Fitting a nanobody to a bacterial DUF5679 protein

A protein surface that mixes greasy side chains with amides and charges of both signs poses an awkward problem: a binder that covers it also displaces water from its polar groups. The site considered here, on a bacterial DUF5679 domain-containing protein, spreads that mixture across helices, strands and loops. The binder is a 116-residue nanobody. Nothing has been tested at the bench, so every structure and outcome below is a computed prediction.

Target sequence: MPIQPDNPFTPQAAKRWIKIPQWAQEKILANVFCGKCLGSVPIILEKAEMRDRDLILMGTCNNCGKKICRVVEPE

Starting nanobody: QVQLQESGGGLVQPGGSLRLSCAASGDTSSILIMGWYRQSPGKQRELVATIYSSGYTQHVYSVKGRFTISRENAKNAWYLQMNSLKPEDTGVYYCHALFKDGTASWGQGTQVTVSS

Folding the sequences together gives this model.
Amino acid sequence: MPIQPDNPFTPQAAKRWIKIPQWAQEKILANVFCGKCLGSVPIILEKAEMRDRDLILMGTCNNCGKKICRVVEPE
Amino acid sequence: QVQLQESGGGLVQPGGSLRLSCAASGDTSSILIMGWYRQSPGKQRELVATIYSSGYTQHVYSVKGRFTISRENAKNAWYLQMNSLKPEDTGVYYCHALFKDGTASWGQGTQVTVSS
Repeated sequence: MPIQPDNPFTPQAAKRWIKIPQWAQEKILANVFCGKCLGSVPIILEKAEMRDRDLILMGTCNNCGKKICRVVEPE
Repeated sequence: QVQLQESGGGLVQPGGSLRLSCAASGDTSSILIMGWYRQSPGKQRELVATIYSSGYTQHVYSVKGRFTISRENAKNAWYLQMNSLKPEDTGVYYCHALFKDGTASWGQGTQVTVSS
């Protein structure tokens, strides 16, 4: 029997993400700091999880492929 | 409960093209994010491309310019157009749906083999 792989997004992170308006979601994804590009870049989102009350978005830089992340703090 | 079924895989020569389809059955109005993932032998399943409910799309660096994720709302179907295929693209491709309630579904997978 095949084992289902782990979800890339935890249920808690998904529930937090859905509460963010779509226009804000797009701005968040488009504006992540990349240390290699030394500027704000779009993130290719690969995983999302909660760290305490913070939503942690993890993925790679759209421009160079470096692993990057963004912390989304509660309002 | 939404069920996902991939199709369109096969054996193709390097430089060739394939179009993968993901058909969803059931109530798809709750889908928040759809993605394509792949798993090569001996490796972990990895993201390839994502499409959000807003229509915003993302492609991982290694496939950018070669693969395109898309959606056909009238058919409850999502696609991955794969061009300029390379041997390293070989693997099982899965579609994945993340729902608004935080649950998710995976398809069963379709094999893509790129070999001369």

Residues are numbered sequentially along each chain, with no antibody scheme. In each round, a script makes one edit to the baseline, the best design so far.

Round 1 makes L32Y in the binder's CDR1 loop, where leucine rests against target W17 and I18. Under this edit, the interface is predicted to become stronger. Tyrosine keeps I18 and trades W17 for Q25, to which it hydrogen-bonds. That bond may outweigh the contacts lost between binder Y56 and target L29 and between binder K100 and target I18. Y32 joins the baseline.

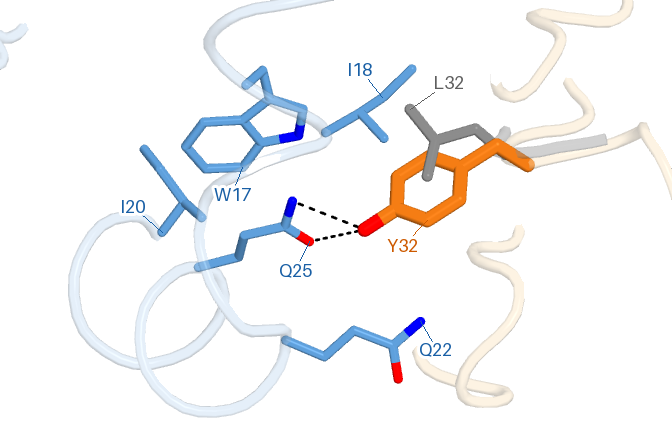
L32Y, with the old side chain in gray, the new one in orange, and target W17, I18, I20, Q22 and Q25 in blue. Throughout, dashed lines are the polar contacts of just the one model drawn; some don't hold up in repeat predictions, and the text doesn't count them.

Round 2 tries G102S in CDR3, where glycine only grazes target P11, A14, K15 and I18. Following the edit, the target is expected to be bound better than by the baseline. Serine settles against A14 and K15, probably filling a small gap beside the helix, although binder W106 loses touch with target Q4. S102 is kept.

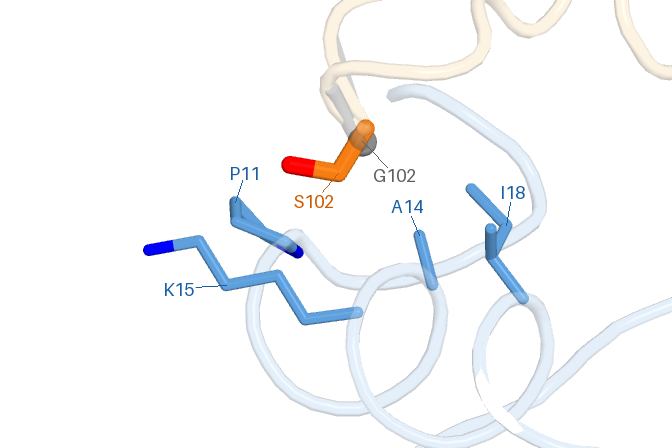
G102S beside target P11, A14, K15 and I18.

Round 3 replaces that serine, lying against target A14 and K15, through S102D. The predicted effect is a far looser hold. Aspartate touches P11 and forms a salt bridge with K15, but it leaves A14, and binder L98 parts from target I18. The bridge may not repay the cost of partly stripping water from a carboxylate. Serine stays.

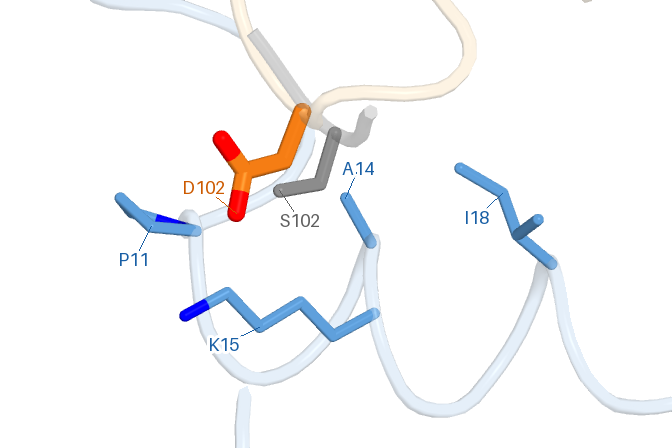
S102D beside target P11, A14, K15 and I18.

Round 4 tests S54D in CDR2, where serine hydrogen-bonds to target E26. Relative to the baseline, computed binding deteriorates sharply. The variant cannot be placed reliably on the target, so its contacts are unknown. Repulsion between aspartate and E26 is a plausible cause, and the edit is dropped.

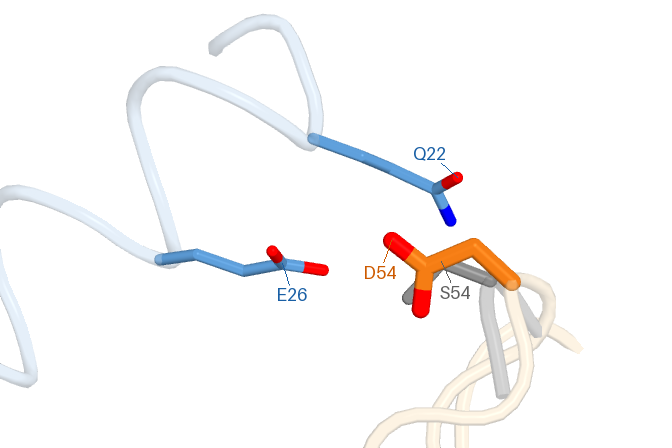
S54D overlaid on the earlier design's pose, near target Q22 and E26.

Round 5 makes Y32H in CDR1. The tyrosine now lies against target I18, Q22 and Q25 and hydrogen-bonds to Q25. After the edit, the binder is predicted to bind tighter. Histidine still touches I18 and Q22 and bonds to both glutamines, while binder S54 gains hydrogen bonds to Q22. A compact ring with two nitrogens seems well suited to these amides. H32 enters the baseline.

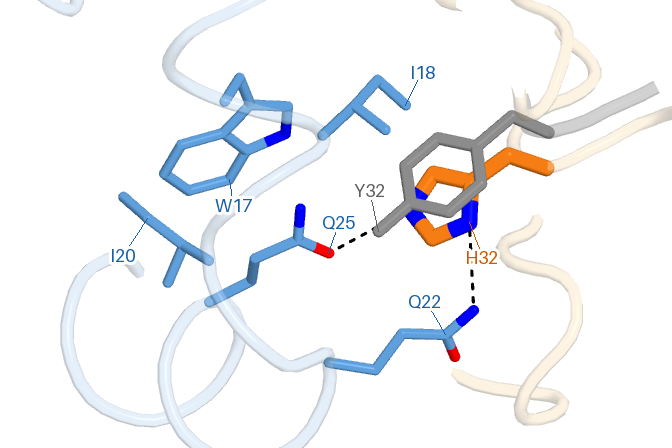
Y32H among target W17, I18, I20, Q22 and Q25.

Round 6 tries S54L, replacing the CDR2 serine that now hydrogen-bonds to target Q22 and E26. Under this edit, the modelled interface becomes much weaker. Leucine leans on Q22 without those bonds, and binder H32 loses its own bond to Q22. New contacts elsewhere with target F9 and L29 apparently cannot make up for the polar network. The baseline keeps S54.

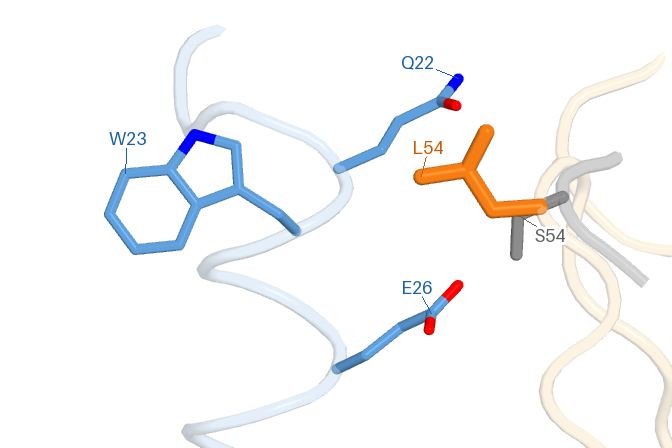
S54L near target Q22, W23 and E26.

Round 7 moves one place along CDR2 with S53M, at a serine that hydrogen-bonds to target Q22. Following the edit, the target is predicted to be bound less well. Methionine merely brushes Q22, perhaps adding bulk that has nowhere useful to go. It is set aside.

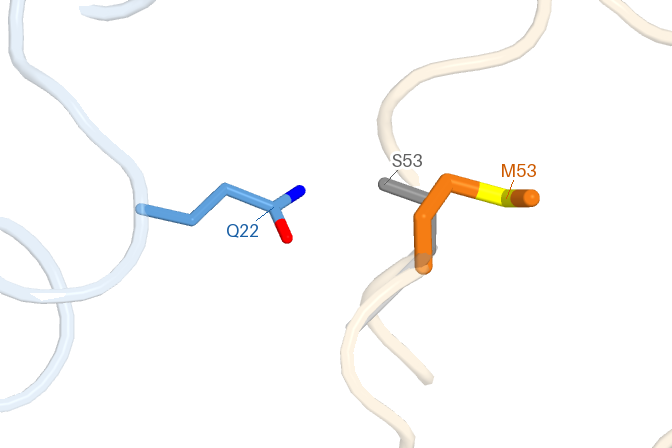
S53M next to target Q22.

Round 8 introduces H59P in CDR2, where histidine makes only glancing contact with target I44 and N62. The computed hold on the target is far looser. Proline skims I44, and farther away binder H32 loses its contacts with target Q22, as does the backbone of binder S54. Proline restricts the backbone and lacks an amide hydrogen, so it may distort this stretch of the nanobody. H59 remains.

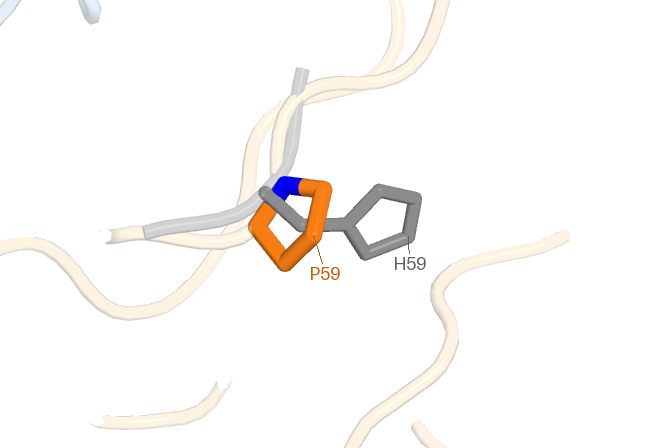
H59P, with no target residue close enough to be drawn.

Round 9 tests S53G, removing the CDR2 hydroxyl that bonds to target Q22. Relative to the baseline, predicted binding is about unchanged. Glycine hardly reaches Q22, and binder H32 and S54 each lose a hydrogen bond to it. The contacts do not explain why this costs so little, but the result suggests that methionine's trouble was its size more than the missing hydroxyl. The baseline retains serine.

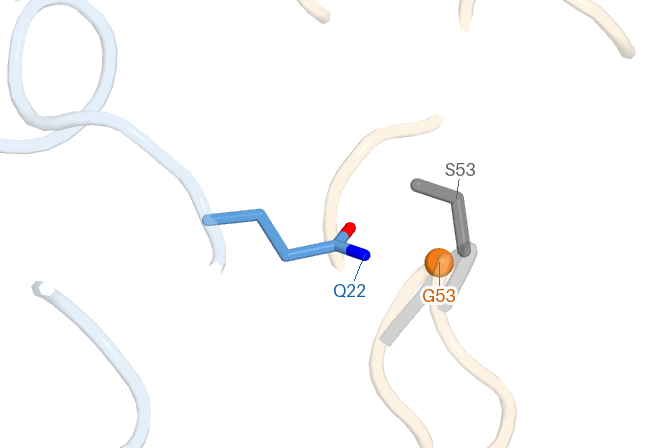
S53G next to target Q22.

Round 10 makes S102K at the CDR3 serine nestled against target A14 and K15. After this edit, the binder is expected to bind much more loosely, and no trustworthy complex emerges. Lysine may crowd the helix and repel K15. Taken with the aspartate result, this points to a spot suited to something small and neutral, and S102 stays.

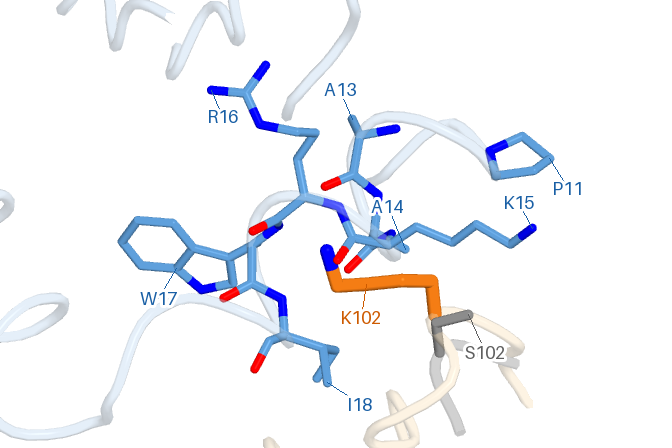
S102K overlaid on the earlier design's pose, near target residues including A14, K15, R16 and I18.

Round 11 tries H96S in CDR3, where histidine hydrogen-bonds to target N7 and rests on P8. Under the edit, the interface is predicted to become far weaker. Serine makes no lasting contact with the target, and binder W106 also loses its bond to N7. Serine is probably too short to reach this loop, so the baseline keeps histidine.

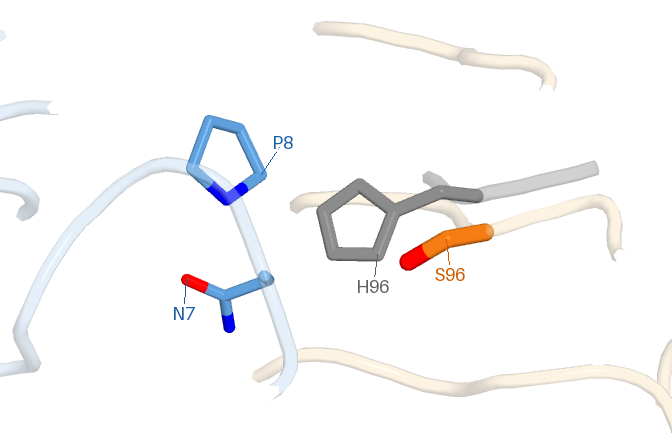
H96S near target N7 and P8.

Round 12 makes L98I in CDR3, where leucine touches target I18. Following the edit, the target is expected to be bound about as well as before. Isoleucine keeps I18 and adds F9, with no evident benefit. Either of these similarly sized greasy side chains seems to serve, and L98 is retained.

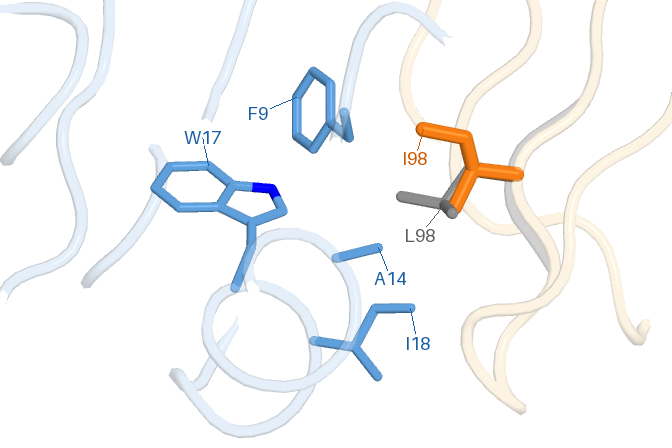
L98I among target F9, A14, W17 and I18.

Round 13 applies H96F to the CDR3 histidine that engages target N7 and P8. The modelled effect is a looser hold. Phenylalanine preserves the contact with P8 but cannot hydrogen-bond to N7. The setback is smaller than with serine, which suggests that the ring and its polar atoms both contribute. H96 stays.

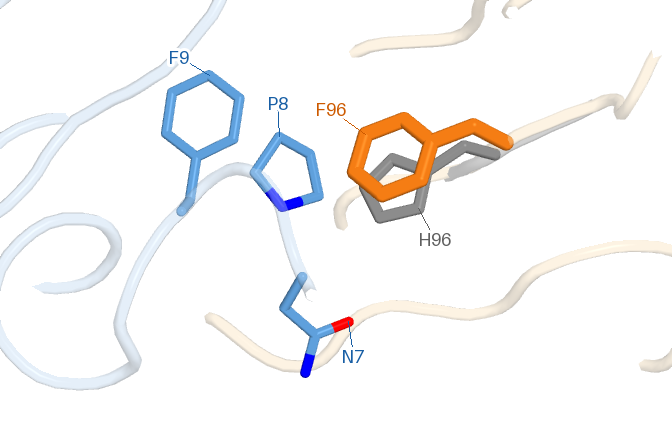
H96F near target N7, P8 and F9.

Round 14 tests H32F in CDR1, where histidine lies against target I18 and Q22 and bonds to Q22 and Q25. Relative to the baseline, predicted binding deteriorates greatly. Phenylalanine touches I18 and Q25 but makes neither hydrogen bond, and binder S54 loses its bonds to Q22. The earlier gains with tyrosine and histidine therefore probably owe much to their polar atoms. The edit is discarded.

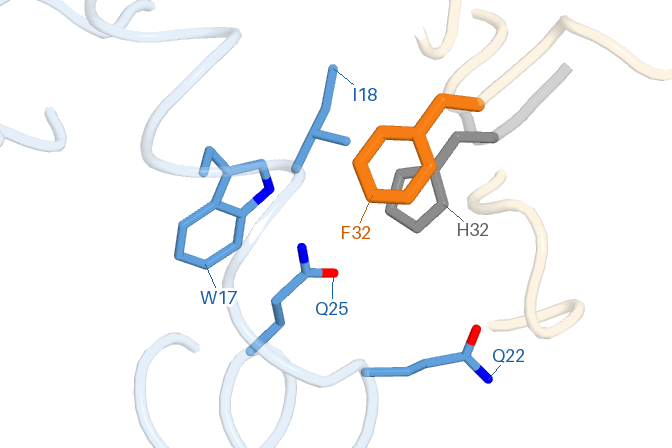
H32F among target W17, I18, Q22 and Q25.

Round 15 makes Q58E in CDR2. This glutamine lies on target I44 and hydrogen-bonds to the strand backbone at I43 and L45. After the edit, the binder is predicted to bind far more loosely, with no dependable bound arrangement. Glutamine can both donate and accept hydrogen bonds, whereas charged glutamate only accepts, which likely spoils the pairing with the strand. Q58 is kept.

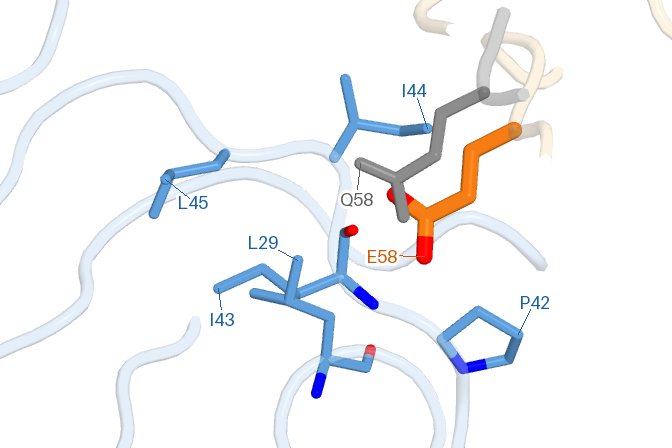
Q58E beside target L29, P42, I43, I44 and L45.

Round 16 tries Y56L in CDR2, where tyrosine presses against target E26. Under this edit, the computed interface becomes stronger. Leucine itself only just reaches target L29. Elsewhere, binder H32 gains a hydrogen bond to target W17, binder R45 gains one to target Q4, and binder S54 settles against target Q22, while binder H32 and S53 lose their bonds to Q22. Removing the large ring may let the nanobody seat itself differently, though the contacts give no clear cause. L56 is carried forward.

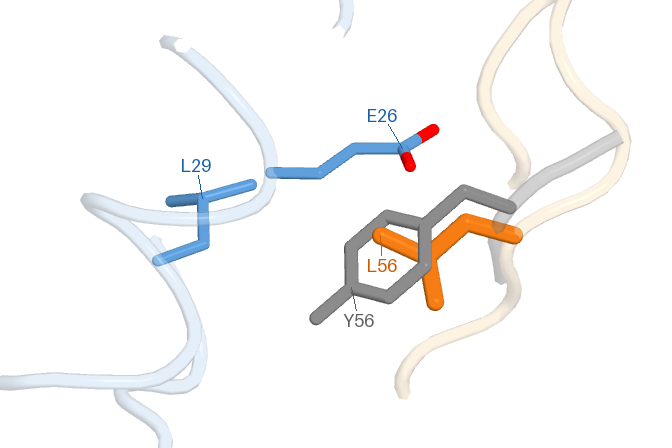
Y56L near target E26 and L29.

Round 17 applies Q58H to the CDR2 glutamine, still resting on target I44 and bonded to the backbone of I43 and L45. The predicted hold is much looser, and the complex is too uncertain to read contacts from. Histidine is polar too, but its rigid ring probably cannot match the reach and geometry of the amide. The baseline stands.

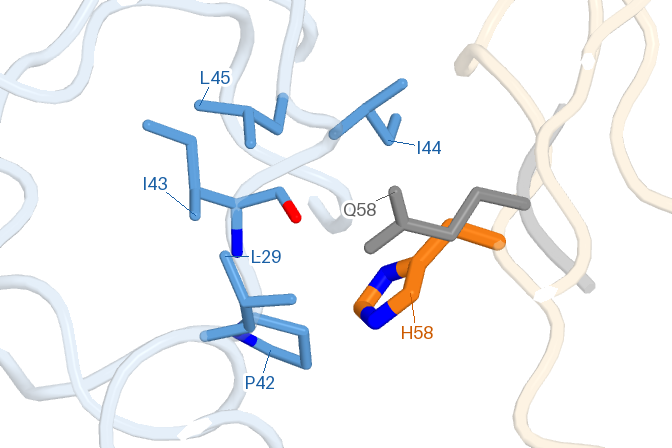
Q58H beside target L29, P42, I43, I44 and L45.

The best design is the one from round 16, carrying L32H, Y56L and G102S relative to the start. It is predicted to bind far better than the starting nanobody, and its interface is modelled with confidence.

Final nanobody: QVQLQESGGGLVQPGGSLRLSCAASGDTSSIHIMGWYRQSPGKQRELVATIYSSGLTQHVYSVKGRFTISRENAKNAWYLQMNSLKPEDTGVYYCHALFKDSTASWGQGTQVTVSS

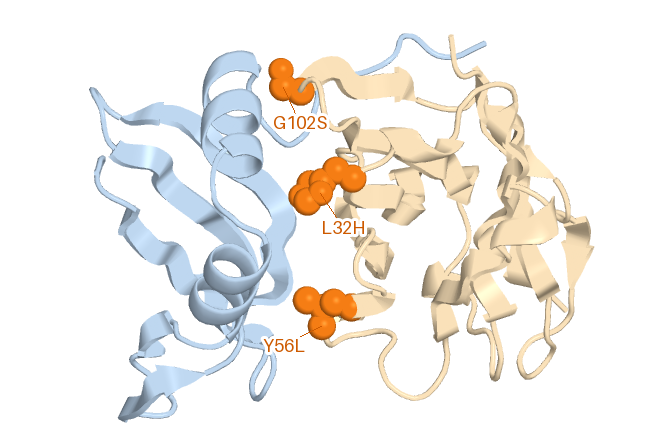
The final complex, with the target in pale blue, the binder in pale orange and the side chains that differ from the start as orange spheres.

For this target, the predictions favor well-placed hydrogen bonds from side chains of modest size. On the binder, that means histidine at 32 facing target W17, I18 and Q25, serine at 54 for target E26, glutamine at 58 for the target's strand backbone, and histidine at 96 for target N7 and P8. Binder position 102 does best with a small, neutral serine, 56 prefers leucine to tyrosine, and 98 accepts leucine or isoleucine. Framework residues also carry the modelled interface, though they were never varied: binder R45 and W106 meet the target's N-terminal loop, while binder Y61 and K64 meet target N62 to G65.

The predictions argue against giving the binder aspartate at 54, glutamate or histidine at 58, or either charge at 102, even where a salt bridge is on offer. They also disfavor nonpolar replacements at 32, 54 and 96, a short side chain at 96, a long one at 53, and proline at 59.